The target is a DUF86 domain-containing protein from Saprospirales.

Target sequence: MDNKIKQSLFDIENSIETVGEFMKEVNSFDEYLKHKMLRRAIEREIEIIGEAMNRILRVYPDIKIPDARKIIATRNKIIHGYDEVDDVVIYVIATKHLKDLRDSISKL

Starting antibody Fv, numbered sequentially along each chain: VH: EVQLVESGGGLVQPGGSLRLSCAASGFTFSNYYMHWVRQAPGKGLEWVAVVYPRSGKTNYADSVKGRFTISADTSKNTAYLQMNSLRAEDTAVYYCSRLDFDLDSSLDYWGQGTLVTVSS VL: DIQMTQSPSSLSASVGDRVTITCRASQDISFGLAWYQQKPGKAPKLLIYSADTLQSGVPSRFSGSRSGTDFTLTISSLQPEDFATYYCQQADLFDNSATFGQGTKVEIK

Here is the predicted structure of the unmutated complex.
Amino acid sequence: MDNKIKQSLFDIENSIETVGEFMKEVNSFDEYLKHKMLRRAIEREIEIIGEAMNRILRVYPDIKIPDARKIIATRNKIIHGYDEVDDVVIYVIATKHLKDLRDSISKL
Amino acid sequence: EVQLVESGGGLVQPGGSLRLSCAASGFTFSNYYMHWVRQAPGKGLEWVAVVYPRSGKTNYADSVKGRFTISADTSKNTAYLQMNSLRAEDTAVYYCSRLDFDLDSSLDYWGQGTLVTVSS
Amino acid sequence: DIQMTQSPSSLSASVGDRVTITCRASQDISFGLAWYQQKPGKAPKLLIYSADTLQSGVPSRFSGSRSGTDFTLTISSLQPEDFATYYCQQADLFDNSATFGQGTKVEIK
């Protein structure tokens, strides 16, 4: 692996771990909705993941990483402030898609 | 206990209008996507529309766009389907259902259904 | 749009048989796949979510699996009460739509 992609993979793994720590006391979407500071923190971590994924795709455009395009699209919506990003999209990425992503990058 | 109760079905002529209601209880209504799914006699399930009561965001199947309007009234815990310009192919049992994100966006509760018959 | 192609459209089997129903997505899906059972005159009932997780109260003879965009529902030993139509379903994260397979009618002799 290119040394540049190794740092991006580390950034992704670090942010996934951080999301896990932040979400450890959140057991439902209803609970997630009550915590505004938490929601903003999770958005930031997904933004970091999406940026790291962008860097990887520039080096290896055909690399198979589950949901990479969806996470990058979500990151772009967050940083540009376009139409409100549904809290549900952030929640689903944080609780479902990051697990699959973690598993995929551990095999690289 | 989660309950969904559809009402408002009946016989209507082509080109007519009908409004379906889905009364919800037993959960925080505004936090769940509410779907309408229909089933023509002897046919499979066809998704019709969705509303997110918290935001008012909606989407529709192509077969009903421009004719049907889904809405939600959070003060009444009720989703609605306004059906205009009805056609014979709209004849179906109409179910409302709740999408649960904690069950990986599955439709975990369904109403009993209400029959809409479009016939001259 | 994502299409869910379900097969077979119908099958006949004897009590005790192993039954397999497949559903193929036209592209990667946002969530795990759900499976529903519908008996005549009744609303659909959720059996499996996340491709392989049984809903509470569903008998253990039902199981689900995933391989890429191919999803399988298996009934390990068919019972008389399993006469029904089965549907797969996916939901899209960004357009909030849901898509059902065409259904599989299971007939028991």

Every structure and binding outcome here is a computational prediction, and none comes from an assay.

## Heavy-chain 33

Is a mutant with Y to W at heavy-chain position 33 worse at binding than the starting design? Yes, it is predicted to be worse. In CDR-H1, Y33 hydrogen-bonds to the target's D86 and rests against V88. Tryptophan is larger and lacks the hydroxyl, which may matter here, but the mutant has no reliable pose to inspect. The starting design remains the incumbent.

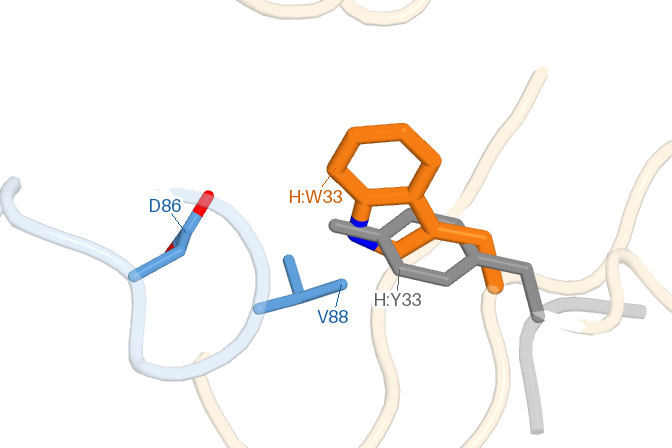
Heavy-chain Y to W at position 33 beside D86 and V88, with close-ups showing old side chains in gray, new ones in orange and target residues in blue. Throughout, dashed lines are the polar contacts of just the one model drawn; a bond that most other predictions lack is treated as absent in the text.

## Heavy-chain 33, light-chain 29 and 94

Will the target be bound less tightly after Y to N at heavy-chain position 33, I to Y at light-chain 29 and F to E at light-chain 94? Yes, far less tightly, by prediction. Light-chain I29 only grazes the target's K70, but F94 lies against K70 and V89. Losing the rings at 33 and 94 could strip away nonpolar contact, though no dependable pose emerges and no single swap can be blamed.

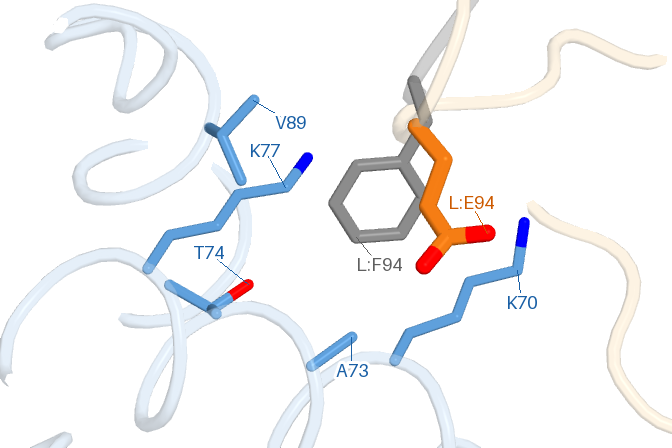
Light-chain F to E at position 94, near the target's K70, T74 and V89.

## Heavy-chain 54, light-chain 28 and 93

How does a mutant with R to F at heavy-chain position 54, D to G at light-chain 28 and L to F at light-chain 93 stack up? Its computed binding falls behind the incumbent's. Heavy-chain R54 leans on the target's L33, light-chain L93 meets V89 and V92, and light-chain D28 has no lasting contact. Phenylalanine might crowd those valines, but the pose is uncertain and the swaps are not separated.

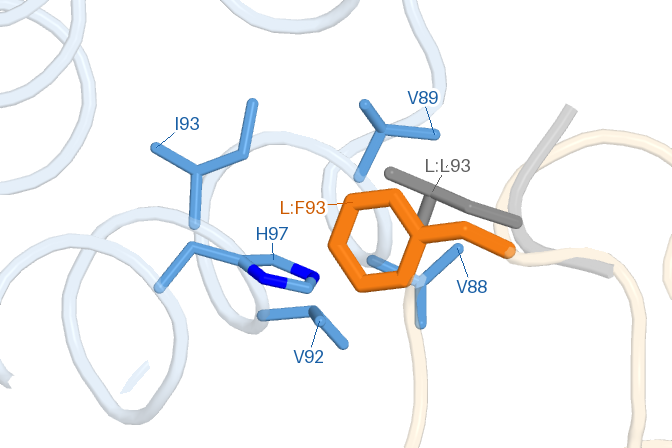
Light-chain L to F at position 93, laid onto the earlier pose near the target's V89, V92 and I93.

## Valine at heavy-chain 52

Would Y to V at heavy-chain position 52 help or hurt? Neither, really, in the prediction. This CDR-H2 tyrosine only brushes the target's F29, and valine makes no steady contact. Heavy-chain D104 gains contact with the target's K96, while heavy-chain R54 leaves L33 and K57 loses its salt bridge to D86. These changes may offset each other, and the incumbent stays.

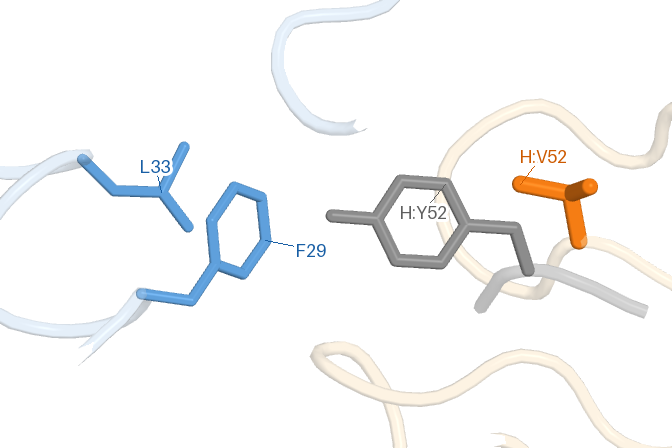
Heavy-chain Y to V at position 52, with the target's F29 and L33.

## Isoleucine at heavy-chain 52

Can we order Y to I at heavy-chain position 52 without worrying about losing binding? Yes, predicted binding holds about steady. Isoleucine skims the target's D86, and the same contacts disappear as with valine. Heavy-chain F101 now reaches the target's Y91, while heavy-chain D104 touches K96 and hydrogen-bonds to H97. The ring at 52 seems dispensable in this setting, but without a gain we keep it.

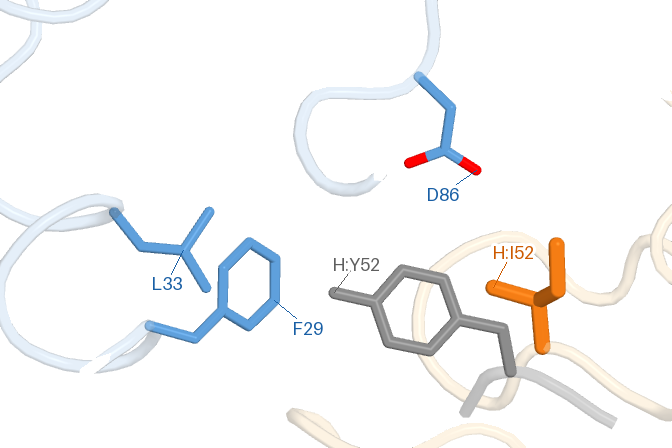
Heavy-chain Y to I at position 52, with the target's F29, L33 and D86.

## Heavy-chain 102 and 104, light-chain 93

Does binding suffer with D to A at heavy-chain position 102, D to L at heavy-chain 104 and L to V at light-chain 93? Yes, it is predicted to be far worse. In CDR-H3, D102 sits against the target's S28 and hydrogen-bonds to Y91 and the F29 backbone, bonds an alanine side chain cannot make. Heavy-chain D104 hardly reaches K96, and light-chain L93 covers V89 and V92. Losing D102 is a plausible cause, though neither an isolated swap nor a trustworthy pose confirms it.

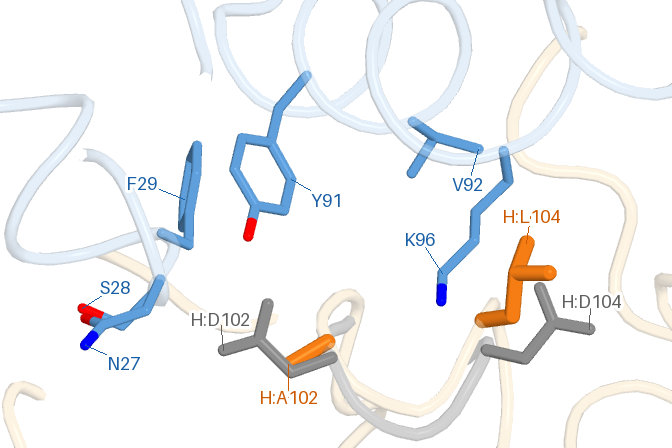
Heavy-chain D to A at position 102 and D to L at 104, near the target's S28, F29, Y91 and K96.

## Heavy-chain 57, 102 and 106

Will the hold on the target loosen after heavy-chain K to E at position 57, D to L at 102 and S to A at 106? Yes, predicted binding is far weaker, with no settled pose. Glutamate puts a negative charge where K57 pairs with the target's D86, and leucine cannot supply the hydrogen bonds of D102. S106 has no regular contact, so the other swaps are likelier suspects.

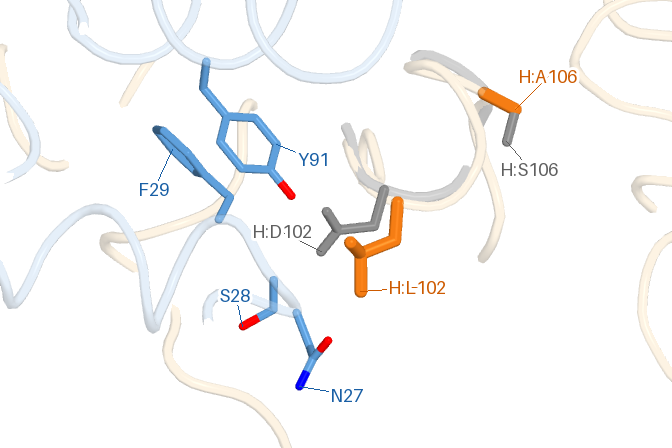
Heavy-chain D to L at position 102 and S to A at 106, laid onto the earlier pose near the target's S28, F29 and Y91.

## Aspartate at light-chain 30

Where does S to D at light-chain position 30 stand against the incumbent? Behind it, in computed binding. This CDR-L1 serine lightly touches the target's K70 and H97, but the acidic D67 and D100 are also nearby. They may repel aspartate, although the pose is too uncertain to tell.

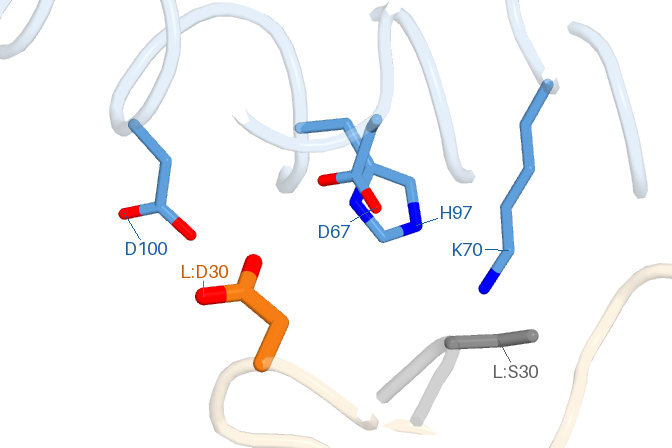
Light-chain S to D at position 30, laid onto the earlier pose among the target's D67, K70, H97 and D100.

## Light-chain 93

Would L to V at light-chain position 93, on its own, help or hurt? It is predicted to help. The shorter CDR-L3 side chain keeps the target's V92 and releases V89. Light-chain S30 gains a hydrogen bond to the target's D67, D92 a salt bridge to K70, and F94 contact with I93, while heavy-chain Y33 loses its bond to D86. Perhaps less bulk lets the light-chain loops settle closer. This mutant becomes the incumbent.

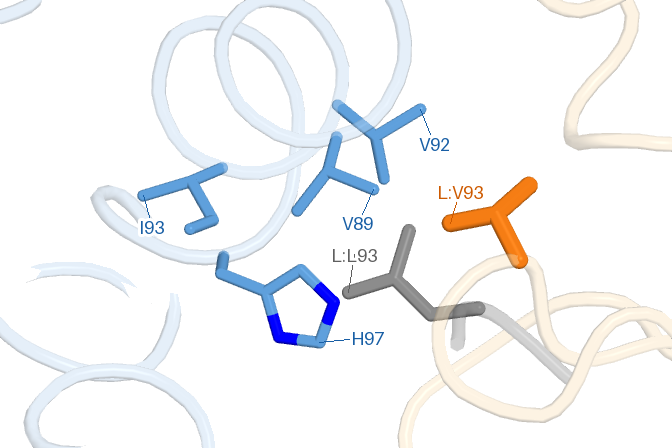
Light-chain L to V at position 93, beside the target's V89, V92 and I93.

## Phenylalanine at light-chain 30

Can we order S to F at light-chain position 30 without risking binding? No, predicted binding drops. The ring lies against the target's D67, K70 and H97, but serine's hydrogen bond to D67 goes, as does the salt bridge from light-chain D92 to K70. Heavy-chain Y33 regains its bond to D86, while K57 loses contact with E84 and D86. Together with the aspartate mutant, this suggests the spot suits something small, polar and neutral.

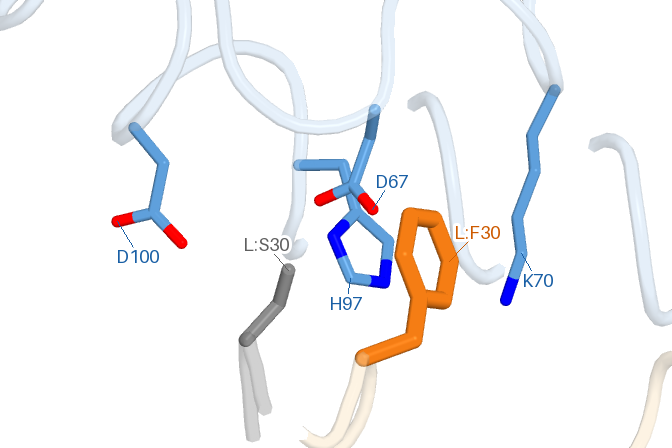
Light-chain S to F at position 30, among the target's D67, K70, H97 and D100.

## Light-chain 96

Is the mutant with N to M at light-chain position 96 a poorer binder than the incumbent? No, it is predicted to be far better. Neither side chain steadily touches the target, so the contacts do not explain the gain. Methionine might support the shape of CDR-L3, but that is conjecture. The swap joins light-chain V93 in the new incumbent.

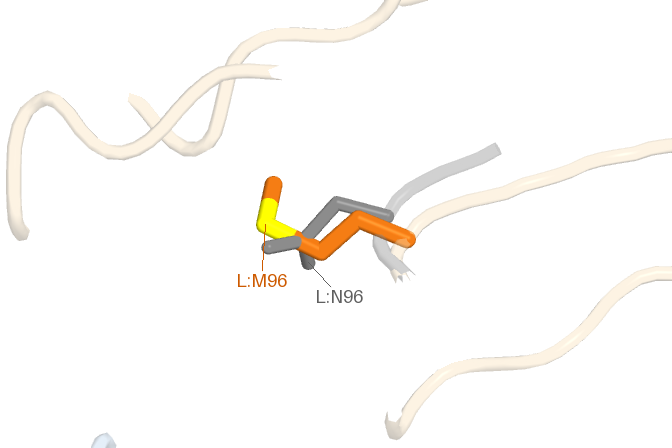
Light-chain N to M at position 96, with no target residue close enough to draw.

## Heavy-chain 32 and 102, light-chain 94

Will the target be held less tightly after Y to W at heavy-chain position 32, D to Q at heavy-chain 102 and F to Y at light-chain 94? Yes, less tightly, as modelled. Heavy-chain W32 loses a faint contact with the target's D30, and Q102 keeps S28 and the F29 backbone bond but lets go of Y91. Light-chain Y94 retains the packing on the target's K70, V89, I93 and H97 and adds a hydrogen bond to H97. Losing Y91 may outweigh that bond, though the swaps are not tested apart.

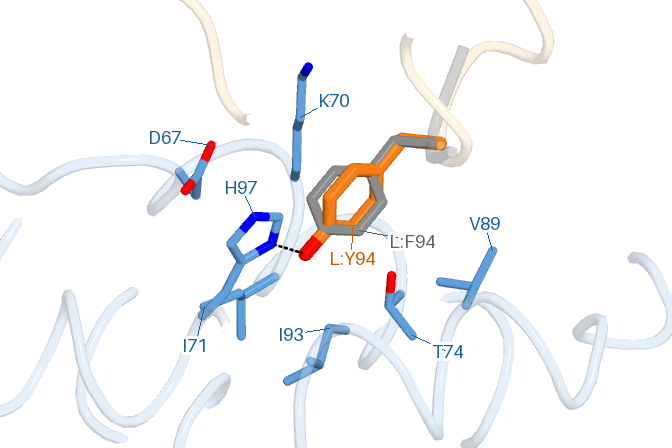
Light-chain F to Y at position 94, near the target's K70, V89, I93 and H97.

## Heavy-chain 33, 57 and 99

How do heavy-chain Y to W at position 33, K to R at 57 and L to M at 99 together compare with the incumbent? They come out ahead in predicted binding. W33 meets the target's V88, as tyrosine does. R57 keeps the D86 salt bridge, shedding lysine's bond to the E84 backbone and its unfavorable closeness to K77. Position 99 still has no steady contact. Heavy-chain Y52 gains contact with the target's D87, while N31 leaves F29 and S55 loses its bond to D86.

Tryptophan may be tolerated now because the incumbent already lacks the bond from heavy-chain Y33 to D86. No swap earns the credit alone, and all three carry forward.

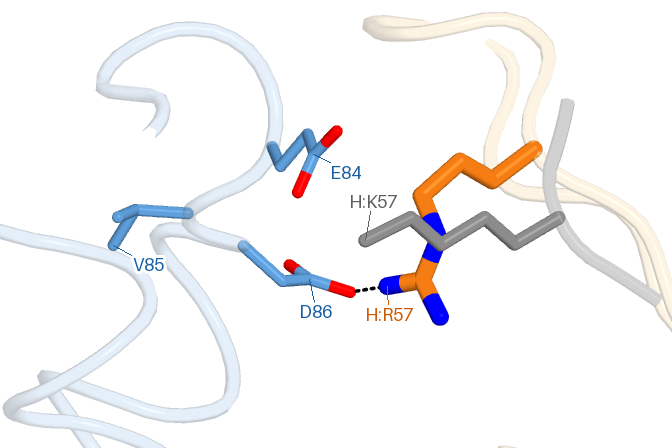
Heavy-chain K to R at position 57, beside the target's E84, V85 and D86.

## Heavy-chain 101

Would F to Q at heavy-chain position 101 help or hurt the interaction? The prediction is that it hurts. Glutamine still reaches the target's F29, V88 and Y91, but a polar amide probably suits this greasy patch less than a ring does. Heavy-chain Y52 also loses its hold on the target's D87, and D102 its packing against Y91.

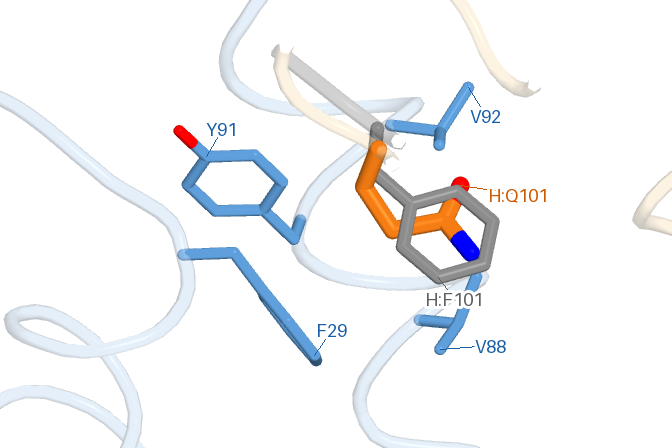
Heavy-chain F to Q at position 101, among the target's F29, V88, Y91 and V92.

## Heavy-chain 57

Can we order R to Y at heavy-chain position 57 and expect to keep binding? No, predicted binding drops steeply, and no credible pose remains. Arginine lies against the target's D86 and forms a salt bridge with it. Neutral tyrosine cannot replace that charge, which likely explains the loss.

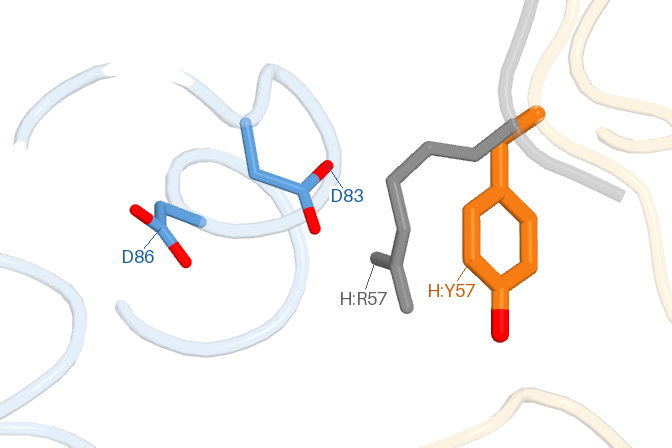
Heavy-chain R to Y at position 57, near the target's D83 and D86.

## Light-chain 92

Is the mutant with D to F at light-chain position 92 worse at binding than the incumbent? Yes, far worse, by prediction. Aspartate forms a salt bridge with the target's K70, whereas phenylalanine offers bulk and no charge. Losing the pair is the likely cause, though the mutant has no reliable pose.

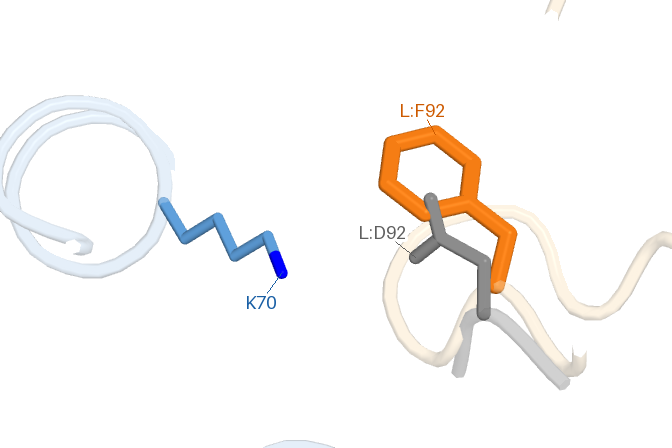
Light-chain D to F at position 92, beside the target's K70.

## What the target wants

The best design carries heavy-chain W33, R57 and M99 with light-chain V93 and M96, and is predicted to bind far better than the start.

Its sequence: VH: EVQLVESGGGLVQPGGSLRLSCAASGFTFSNYWMHWVRQAPGKGLEWVAVVYPRSGRTNYADSVKGRFTISADTSKNTAYLQMNSLRAEDTAVYYCSRMDFDLDSSLDYWGQGTLVTVSS VL: DIQMTQSPSSLSASVGDRVTITCRASQDISFGLAWYQQKPGKAPKLLIYSADTLQSGVPSRFSGSRSGTDFTLTISSLQPEDFATYYCQQADVFDMSATFGQGTKVEIK

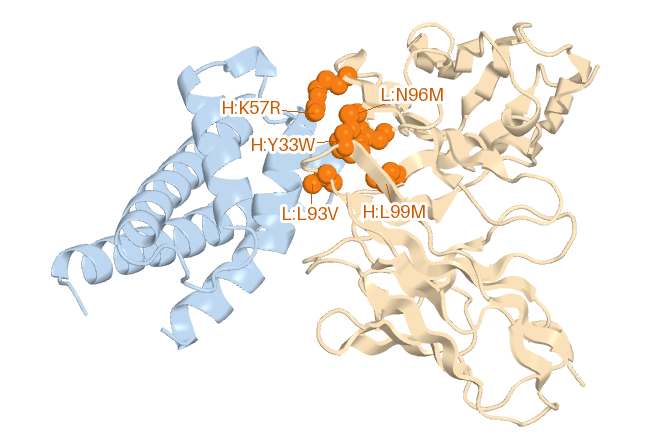
The whole final complex, with the target pale blue, the binder pale orange and side chains that differ from the start as orange spheres.

The predictions favor nonpolar side chains over the target's F29 and its helical stretch from V88 to I93. Heavy-chain F101 and W33 and light-chain F94 supply rings, while light-chain 93 does better with valine than leucine. Methionine is favored at light-chain 96, for reasons the contacts do not reveal.

Around that patch, the predictions favor matched polar partners: a positive heavy-chain 57 for the target's D86, an acidic light-chain 92 for K70, and a small neutral light-chain 30 to hydrogen-bond with D67. Aspartate at heavy-chain 102 appears to suit Y91 and the F29 backbone, though it is only ever changed alongside other residues.

They argue against replacing either of those salt bridges with an aromatic ring, putting acid or bulk at light-chain 30, or trading the ring at heavy-chain 101 for a polar amide.